# A minibinder on the surface of Fulvivirga Hsp20

The surface this binder covers on Hsp20, a heat shock protein from Fulvivirga, includes a greasy helix, the loop after it, and strands studded with positive charges. Every structure and binding change described here is a computer's prediction, with no experiment behind it.

Target sequence: MTLVRYNPLNNFVPGTFGDFIESVLRDAPARKDIDFTPAVDILKEKDHVELQLVAPGMSKEDFKIDVDQNSLTIRGERVLSDEAKTKLQKRESNYGKFSRAFKLTDDINQEKITATYVEGILKVKLPLIEKKETKSIIEVK

Starting binder, 86 residues: SREFERLVIRAYRALKRGDMRRAARYLRRMLRRMAEDERFIIQFFDVMYRLSRGDRRMRRYFRIMFRRINRHFGIHEDSFFFLLNQ

This is the structural model for those sequences.
Amino acid sequence: MTLVRYNPLNNFVPGTFGDFIESVLRDAPARKDIDFTPAVDILKEKDHVELQLVAPGMSKEDFKIDVDQNSLTIRGERVLSDEAKTKLQKRESNYGKFSRAFKLTDDINQEKITATYVEGILKVKLPLIEKKETKSIIEVK
Amino acid sequence: SREFERLVIRAYRALKRGDMRRAARYLRRMLRRMAEDERFIIQFFDVMYRLSRGDRRMRRYFRIMFRRINRHFGIHEDSFFFLLNQ
Repeated sequence: MTLVRYNPLNNFVPGTFGDFIESVLRDAPARKDIDFTPAVDILKEKDHVELQLVAPGMSKEDFKIDVDQNSLTIRGERVLSDEAKTKLQKRESNYGKFSRAFKLTDDINQEKITATYVEGILKVKLPLIEKKETKSIIEVK
Repeated sequence: SREFERLVIRAYRALKRGDMRRAARYLRRMLRRMAEDERFIIQFFDVMYRLSRGDRRMRRYFRIMFRRINRHFGIHEDSFFFLLNQ
């Protein structure tokens, strides 16, 4: 029976590495000065990678994107206006500060990274460094 | 940072030799730093991934830590796409 497969409810002895990690995480703090973590989809294309960060209700100027030592950081804040605060009956969407960081591989051309903000999605294009191998067909005349 | 990288190495060595008390102590210190700055999360996984190369058990530990720590911080585990594709 599934109801009796538990040992006593107060007996939490780590038995696996997963249990060990959960015991360590139980007292770990949450992210400091971050109010939420936006979702990001990652698309791999032939000549670039695209990050699609879901952040509706912002302007393109509200995002700060920088690269330092092979880390790409995307930061921003979605502000809940004072007017909206007074009218809010229920809030299910995320507001406040966020930050996402990504490790860039050596095949990313960091000098050519671009970003656009369309329909509530920040799209960050990470071009791949083009590796050229030359094979020539030599015509004989 | 160099200081944080030393903590990761110490945690890795403790885990490898089965010293779970020390491993927990180092991990808790690192988790406090990760909570302050997401770049420490990236550094932790990058160093752990490199250290676990060629060791099946430690690579399994890495995958478990990767999933659980990202869940703790509210990060979708697939956001580290480049780590998963190497």

At the start, the binder's helices 1, 2 and 4 gather around F17, F20, I21 and L25 of the target helix. The end of helix 2 meets the target loop at P29 and K32, while helices 3 and 5 reach the strands around target R100 to K103. Each step makes one replacement in the parent, meaning the best design so far, and is compared with it.

## R68K

Binder R68, in helix 4, lies against target I21 and E22 and forms a salt bridge with E22. Can lysine do the same job?

Predicted binding is about the same, so the parent stays. K68 keeps the bridge and both contacts and also touches target G18. Either long, positive side chain appears to suit this spot.

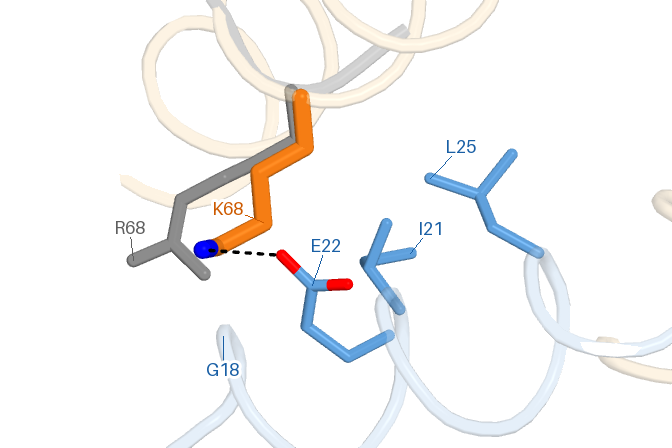
R68K with target G18, I21, E22 and L25; close-ups show the old side chain in gray, the new one in orange and target residues in blue. Dashes in these pictures mark polar contacts in a single prediction; the discussion ignores those that don't recur across predictions.

## M65L

Also in helix 4, binder M65 rests on target F17 and I21. What happens with a branched leucine here?

It scores level with the parent and is not kept. L65 meets the same two residues, suggesting that this greasy patch has no special need for methionine's flexibility.

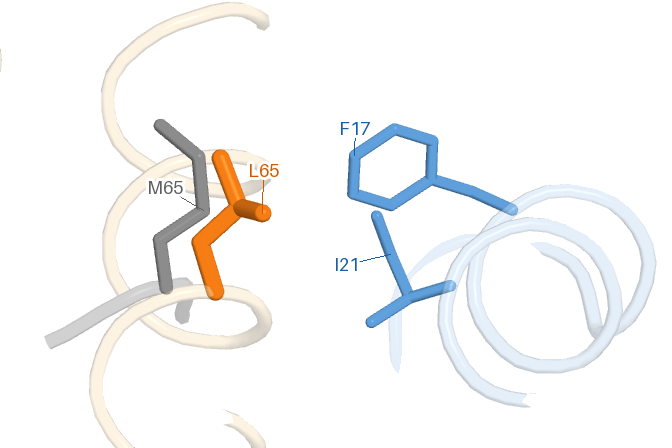
M65L beside target F17 and I21.

## F81L

Binder F81, in helix 5, only grazes target I42. Does a smaller hydrophobic side chain change anything?

The ranking hardly moves, and F81 stays. L81 brushes target I42, L51, F102 to T105 and L126, apparently too lightly to matter. Elsewhere, binder E38 settles against target R31, and binder R50 comes near the like-charged target K103.

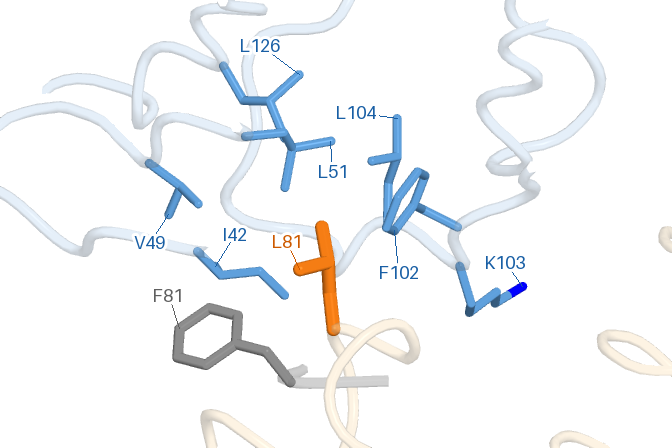
F81L among target I42, V49, L51, F102, K103, L104 and L126.

## Q43D

In helix 3, binder Q43 has no lasting contact with the target. How does a negative charge fare there?

There is no clear predicted gain or loss, so the parent stands. D43 finds no partner either, which probably explains the result. Added packing of binder E38 on target R31 and binder D46 on target K103 brings no evident benefit.

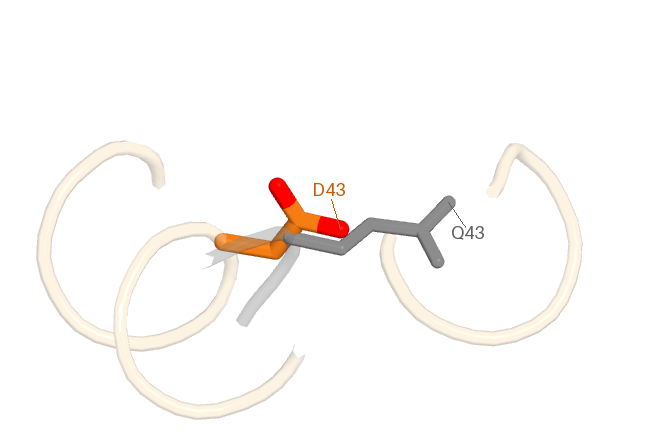
Q43D, with no target residue near enough to draw.

## H76P

Binder H76 sits in the loop before helix 5 and makes no consistent target contact. What does proline do here?

The design ranks better and becomes the parent. P76 has no consistent contact either, so contacts do not explain the gain. Proline restricts the backbone and may help set the loop's shape.

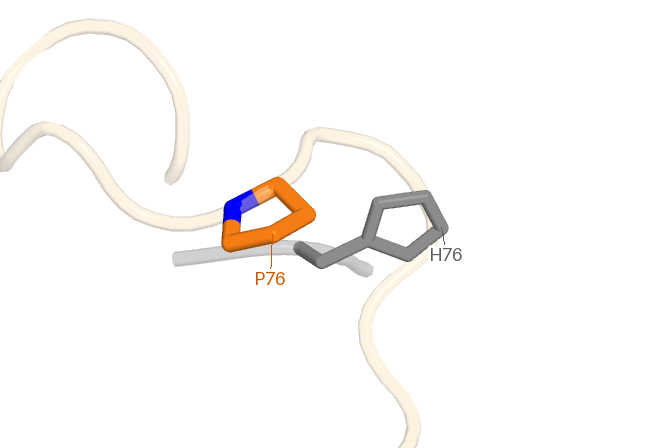
H76P, with no target residue within drawing range.

## Y61H

Binder Y61, in helix 4, leans on target F17. Will a smaller, more polar ring serve?

Predicted binding is essentially unchanged, and Y61 remains. H61 still leans on F17, so either ring seems to give enough cover.

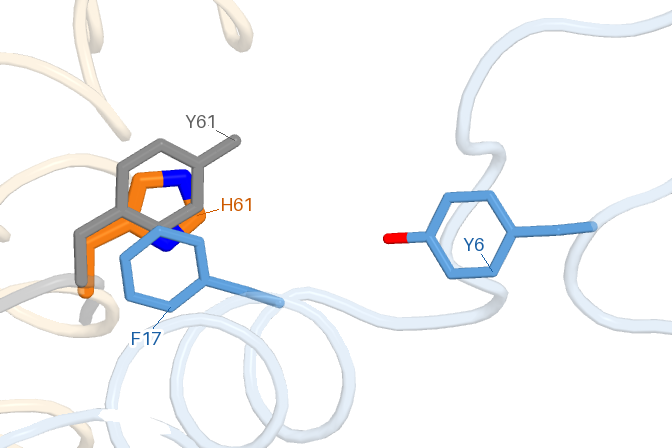
Y61H near target Y6 and F17.

## M65Y

Binder M65 lies over target F17 and I21. How does an aromatic ring compare?

It ranks alongside the parent and is set aside. Y65 touches the same pair, as leucine does, so the patch appears to accept several shapes. Meanwhile, binder E38 trades its salt bridge to target R75 for packing on target R100 and a hydrogen bond to the backbone of target A101.

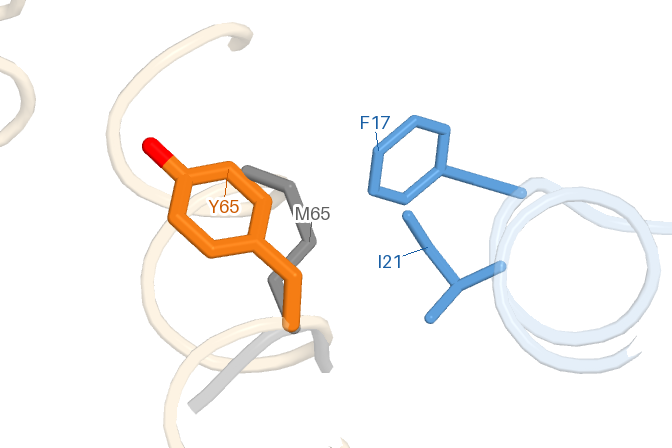
M65Y against target F17 and I21.

## D78S

Binder D78, in helix 5, holds no steady contact with the target. What follows from swapping it for a small, neutral serine?

This replacement is predicted to improve binding, and it joins H76P in the new parent. S78 hydrogen-bonds to target R100, and the binder shifts its position. Binder I69, I75 and P76 now rest on target L25, R31 and T37, respectively. Binder E38 loses its bridge to target R75, and binder G74 its backbone hydrogen bond to target T37. The gain may come from the new bond, the new seating or both.

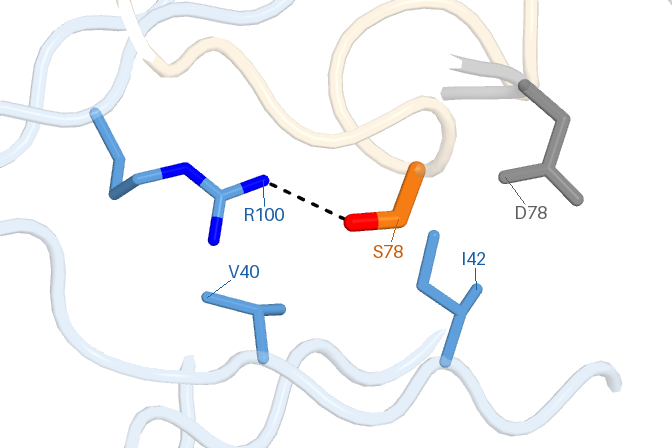
D78S with target V40, I42 and R100, the old binder laid onto the new pose.

## P76H

In this parent, binder P76 sits against target T37 and R100. With S78 present, what does a return to histidine do?

The design scores below the parent, so proline stays. H76 leaves T37 and only skims R100. Proline again comes out ahead, plausibly through both its packing and its hold on the loop.

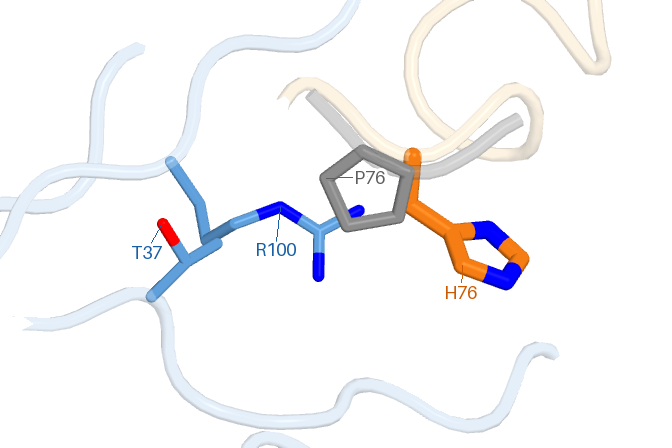
P76H next to target T37 and R100.

## P76D

Binder P76 touches target T37 and the positively charged R100. How does an acidic side chain do in its place?

Predicted binding is far weaker, and the replacement is dropped. D76 makes only glancing contact with R100, with no salt bridge. Binder S79 gains a hydrogen bond to the backbone of target A101, but binder F82 comes off target F102. Like histidine, aspartate probably fails to reproduce proline's shape, and the lost packing in helix 5 may add to the cost.

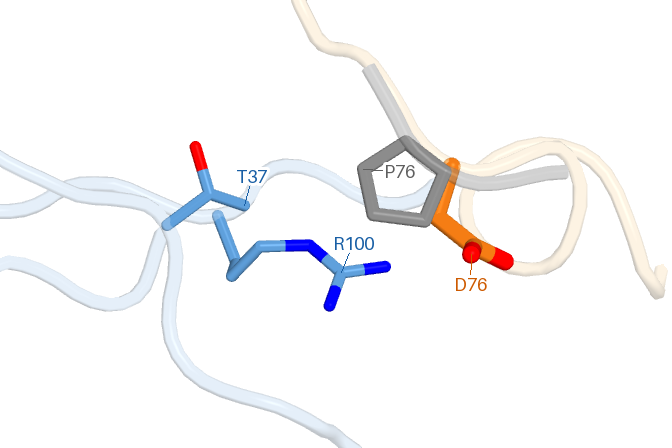
P76D next to target T37 and R100.

## R39N

Binder R39, in helix 3, touches target S71 and lies near target R75, another positive charge. What if it becomes a neutral asparagine?

The two designs rank about equally, and R39 is retained. N39 removes the like-charge pairing and hydrogen-bonds to target S71 and T73. Those bonds may merely replace the ones these polar groups would make with water.

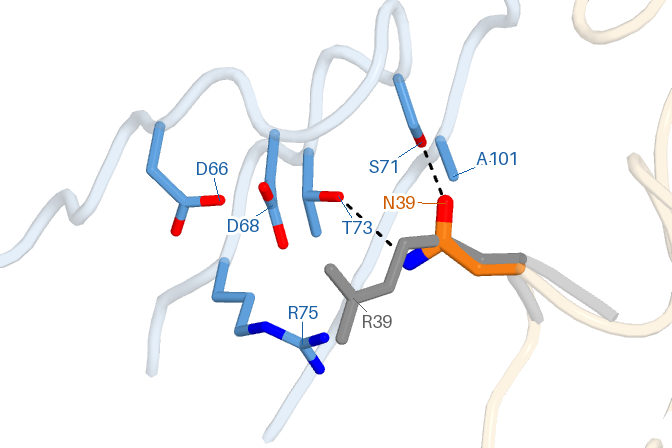
R39N with target D66, D68, S71, T73, R75 and A101.

## A24F

Binder A24, in helix 2, contacts target F20. What does a large ring do at this position?

It makes little difference to predicted binding, so the parent carries on. F24 keeps F20 and reaches target V24, while binder I69 loses target L25. The two changes may offset each other.

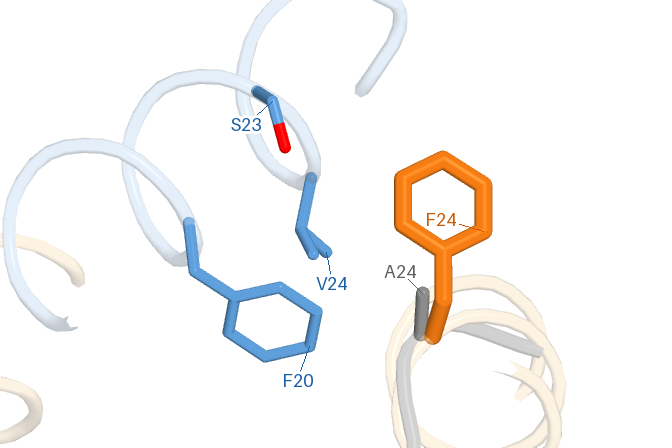
A24F beside target F20, S23 and V24.

## Q86N

Q86, at the binder's C-terminus, rests on target T105. Does shortening its side chain by one carbon matter?

The result is a near tie, and Q86 stays. N86 touches T105 too, so side-chain length seems unimportant for this pair of amides.

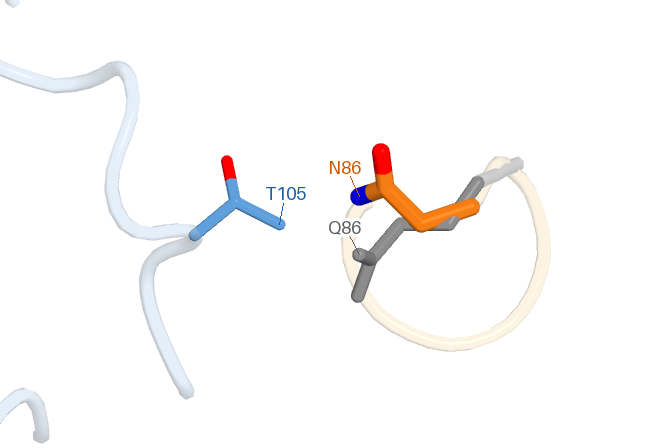
Q86N near target T105.

## E38H

Binder E38, in helix 3, forms a salt bridge with target R31, lies against target R100 and A101, and hydrogen-bonds to the A101 backbone. Can histidine stand in?

The step brings a predicted loss, and E38 is kept. H38 touches target R31, S99 and A101 and hydrogen-bonds to S99, but the salt bridge and backbone bond are gone. Binder R39 is no longer close to target R75, yet that does not compensate. A negative charge probably suits this arginine-rich spot.

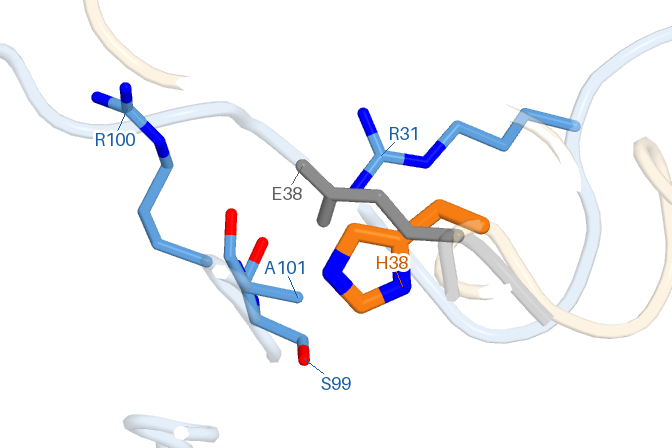
E38H among target R31, S99, R100 and A101.

## A24M

Binder A24 offers only a methyl group to target F20. How does a long, flexible methionine perform?

It scores about even with the parent and is not adopted. M24 adds target V24. Binder L27 also reaches V24, binder R28 hydrogen-bonds to the backbone of target S23, and binder F82 meets target K103. As with phenylalanine, there seems to be room for bulk here but little reward for it.

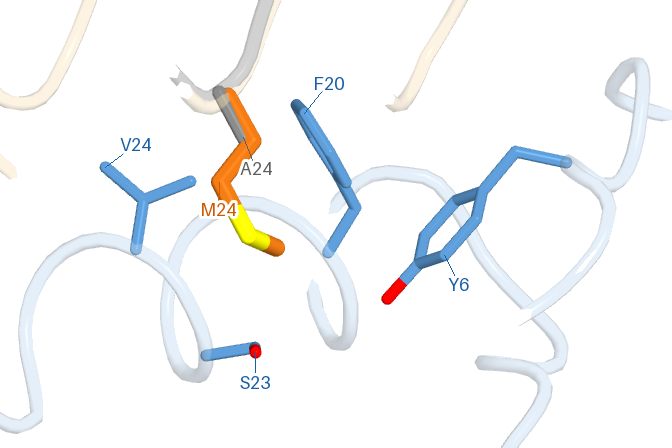
A24M with target Y6, F20, S23 and V24.

## A35F

At the end of helix 2, binder A35 nestles against target P29 and shares a backbone-to-backbone hydrogen bond with target K32. What happens when it becomes phenylalanine?

The design ranks far worse, and alanine stays. F35 touches the whole target stretch from P29 to K32, but the backbone bond disappears. Binder R32 also loses target P29, and binder I75 loses target R31. The ring probably keeps the two backbones from approaching closely.

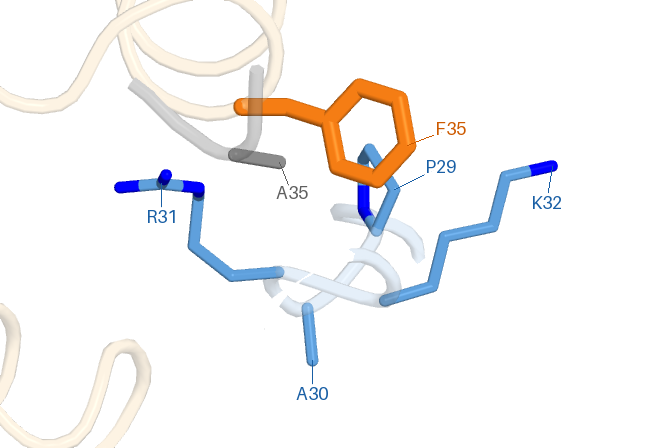
A35F against target P29, A30, R31 and K32.

## L31F

Binder L31, in helix 2, covers target L25 and A28. How does phenylalanine fare on this patch?

Predicted binding holds roughly steady, leaving the parent in place. F31 keeps both contacts and adds target V24. As at binder position 24, reaching that valine appears to earn little.

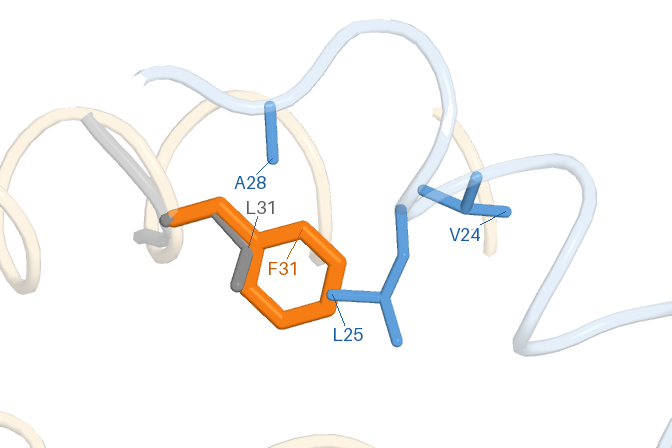
L31F beside target V24, L25 and A28.

## M20V

Binder M20, in helix 2, lies against target F17 and F20. What does a short, branched valine change?

The ranking is much the same, so M20 remains. V20 keeps target F20 and exchanges F17 for target Y6 and F12. One set of aromatic neighbours seems about as useful as the other.

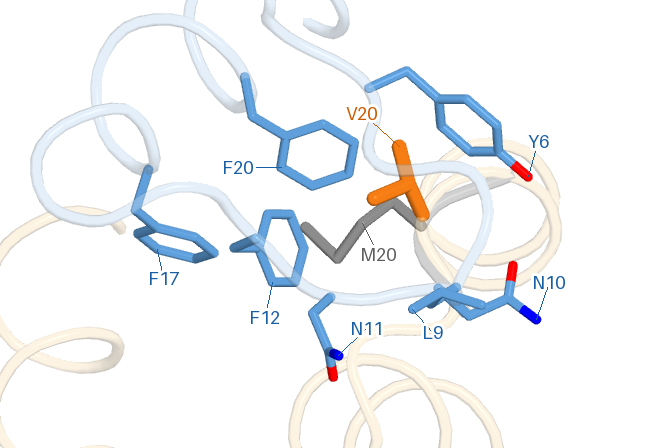
M20V with target Y6, L9, N10, N11, F12, F17 and F20.

## The resulting design and what the target favors

The best design carries H76P+D78S. It ranks far better than the start, and its interface is predicted with confidence.

Final sequence: SREFERLVIRAYRALKRGDMRRAARYLRRMLRRMAEDERFIIQFFDVMYRLSRGDRRMRRYFRIMFRRINRHFGIPESSFFFLLNQ

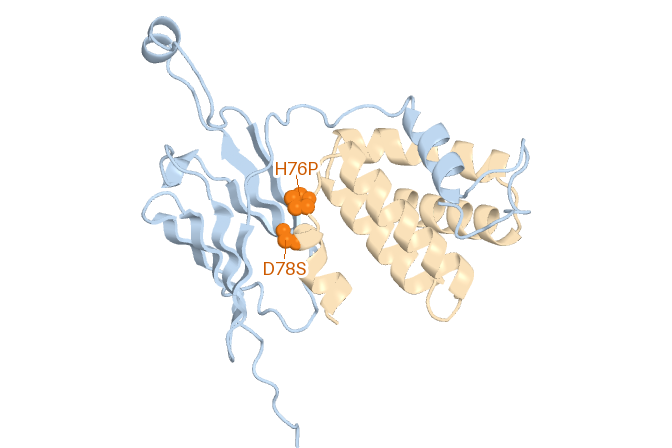
The whole final complex, with the target in pale blue, the binder in pale orange and the side chains that differ from the start as orange spheres.

On the target helix, the predictions favor keeping a largely hydrophobic cover over F17, F20, I21 and L25, supplied by binder positions including 20, 24, 31, 61 and 65. These tolerate different shapes, though extra bulk brings no clear gain. Either arginine or lysine at binder position 68 can pair with target E22.

The target's loop and neighbouring strand are more selective. The predictions favor a small alanine at binder position 35, preserving the backbone bond to target K32, and glutamate at 38 to pair with target R31. They favor proline at 76, against target T37 and R100, and serine over aspartate at 78, where it bonds to R100. Binder D46 also bridges to target K103, and binder F82 rests among target V49, F102, L104 and L126, although neither position is varied here.

The choices to avoid are a bulky ring at binder position 35, histidine in place of the acid at 38, and histidine or aspartate at 76. Touching more of the target is not enough to strengthen predicted binding, especially when it costs an existing backbone bond.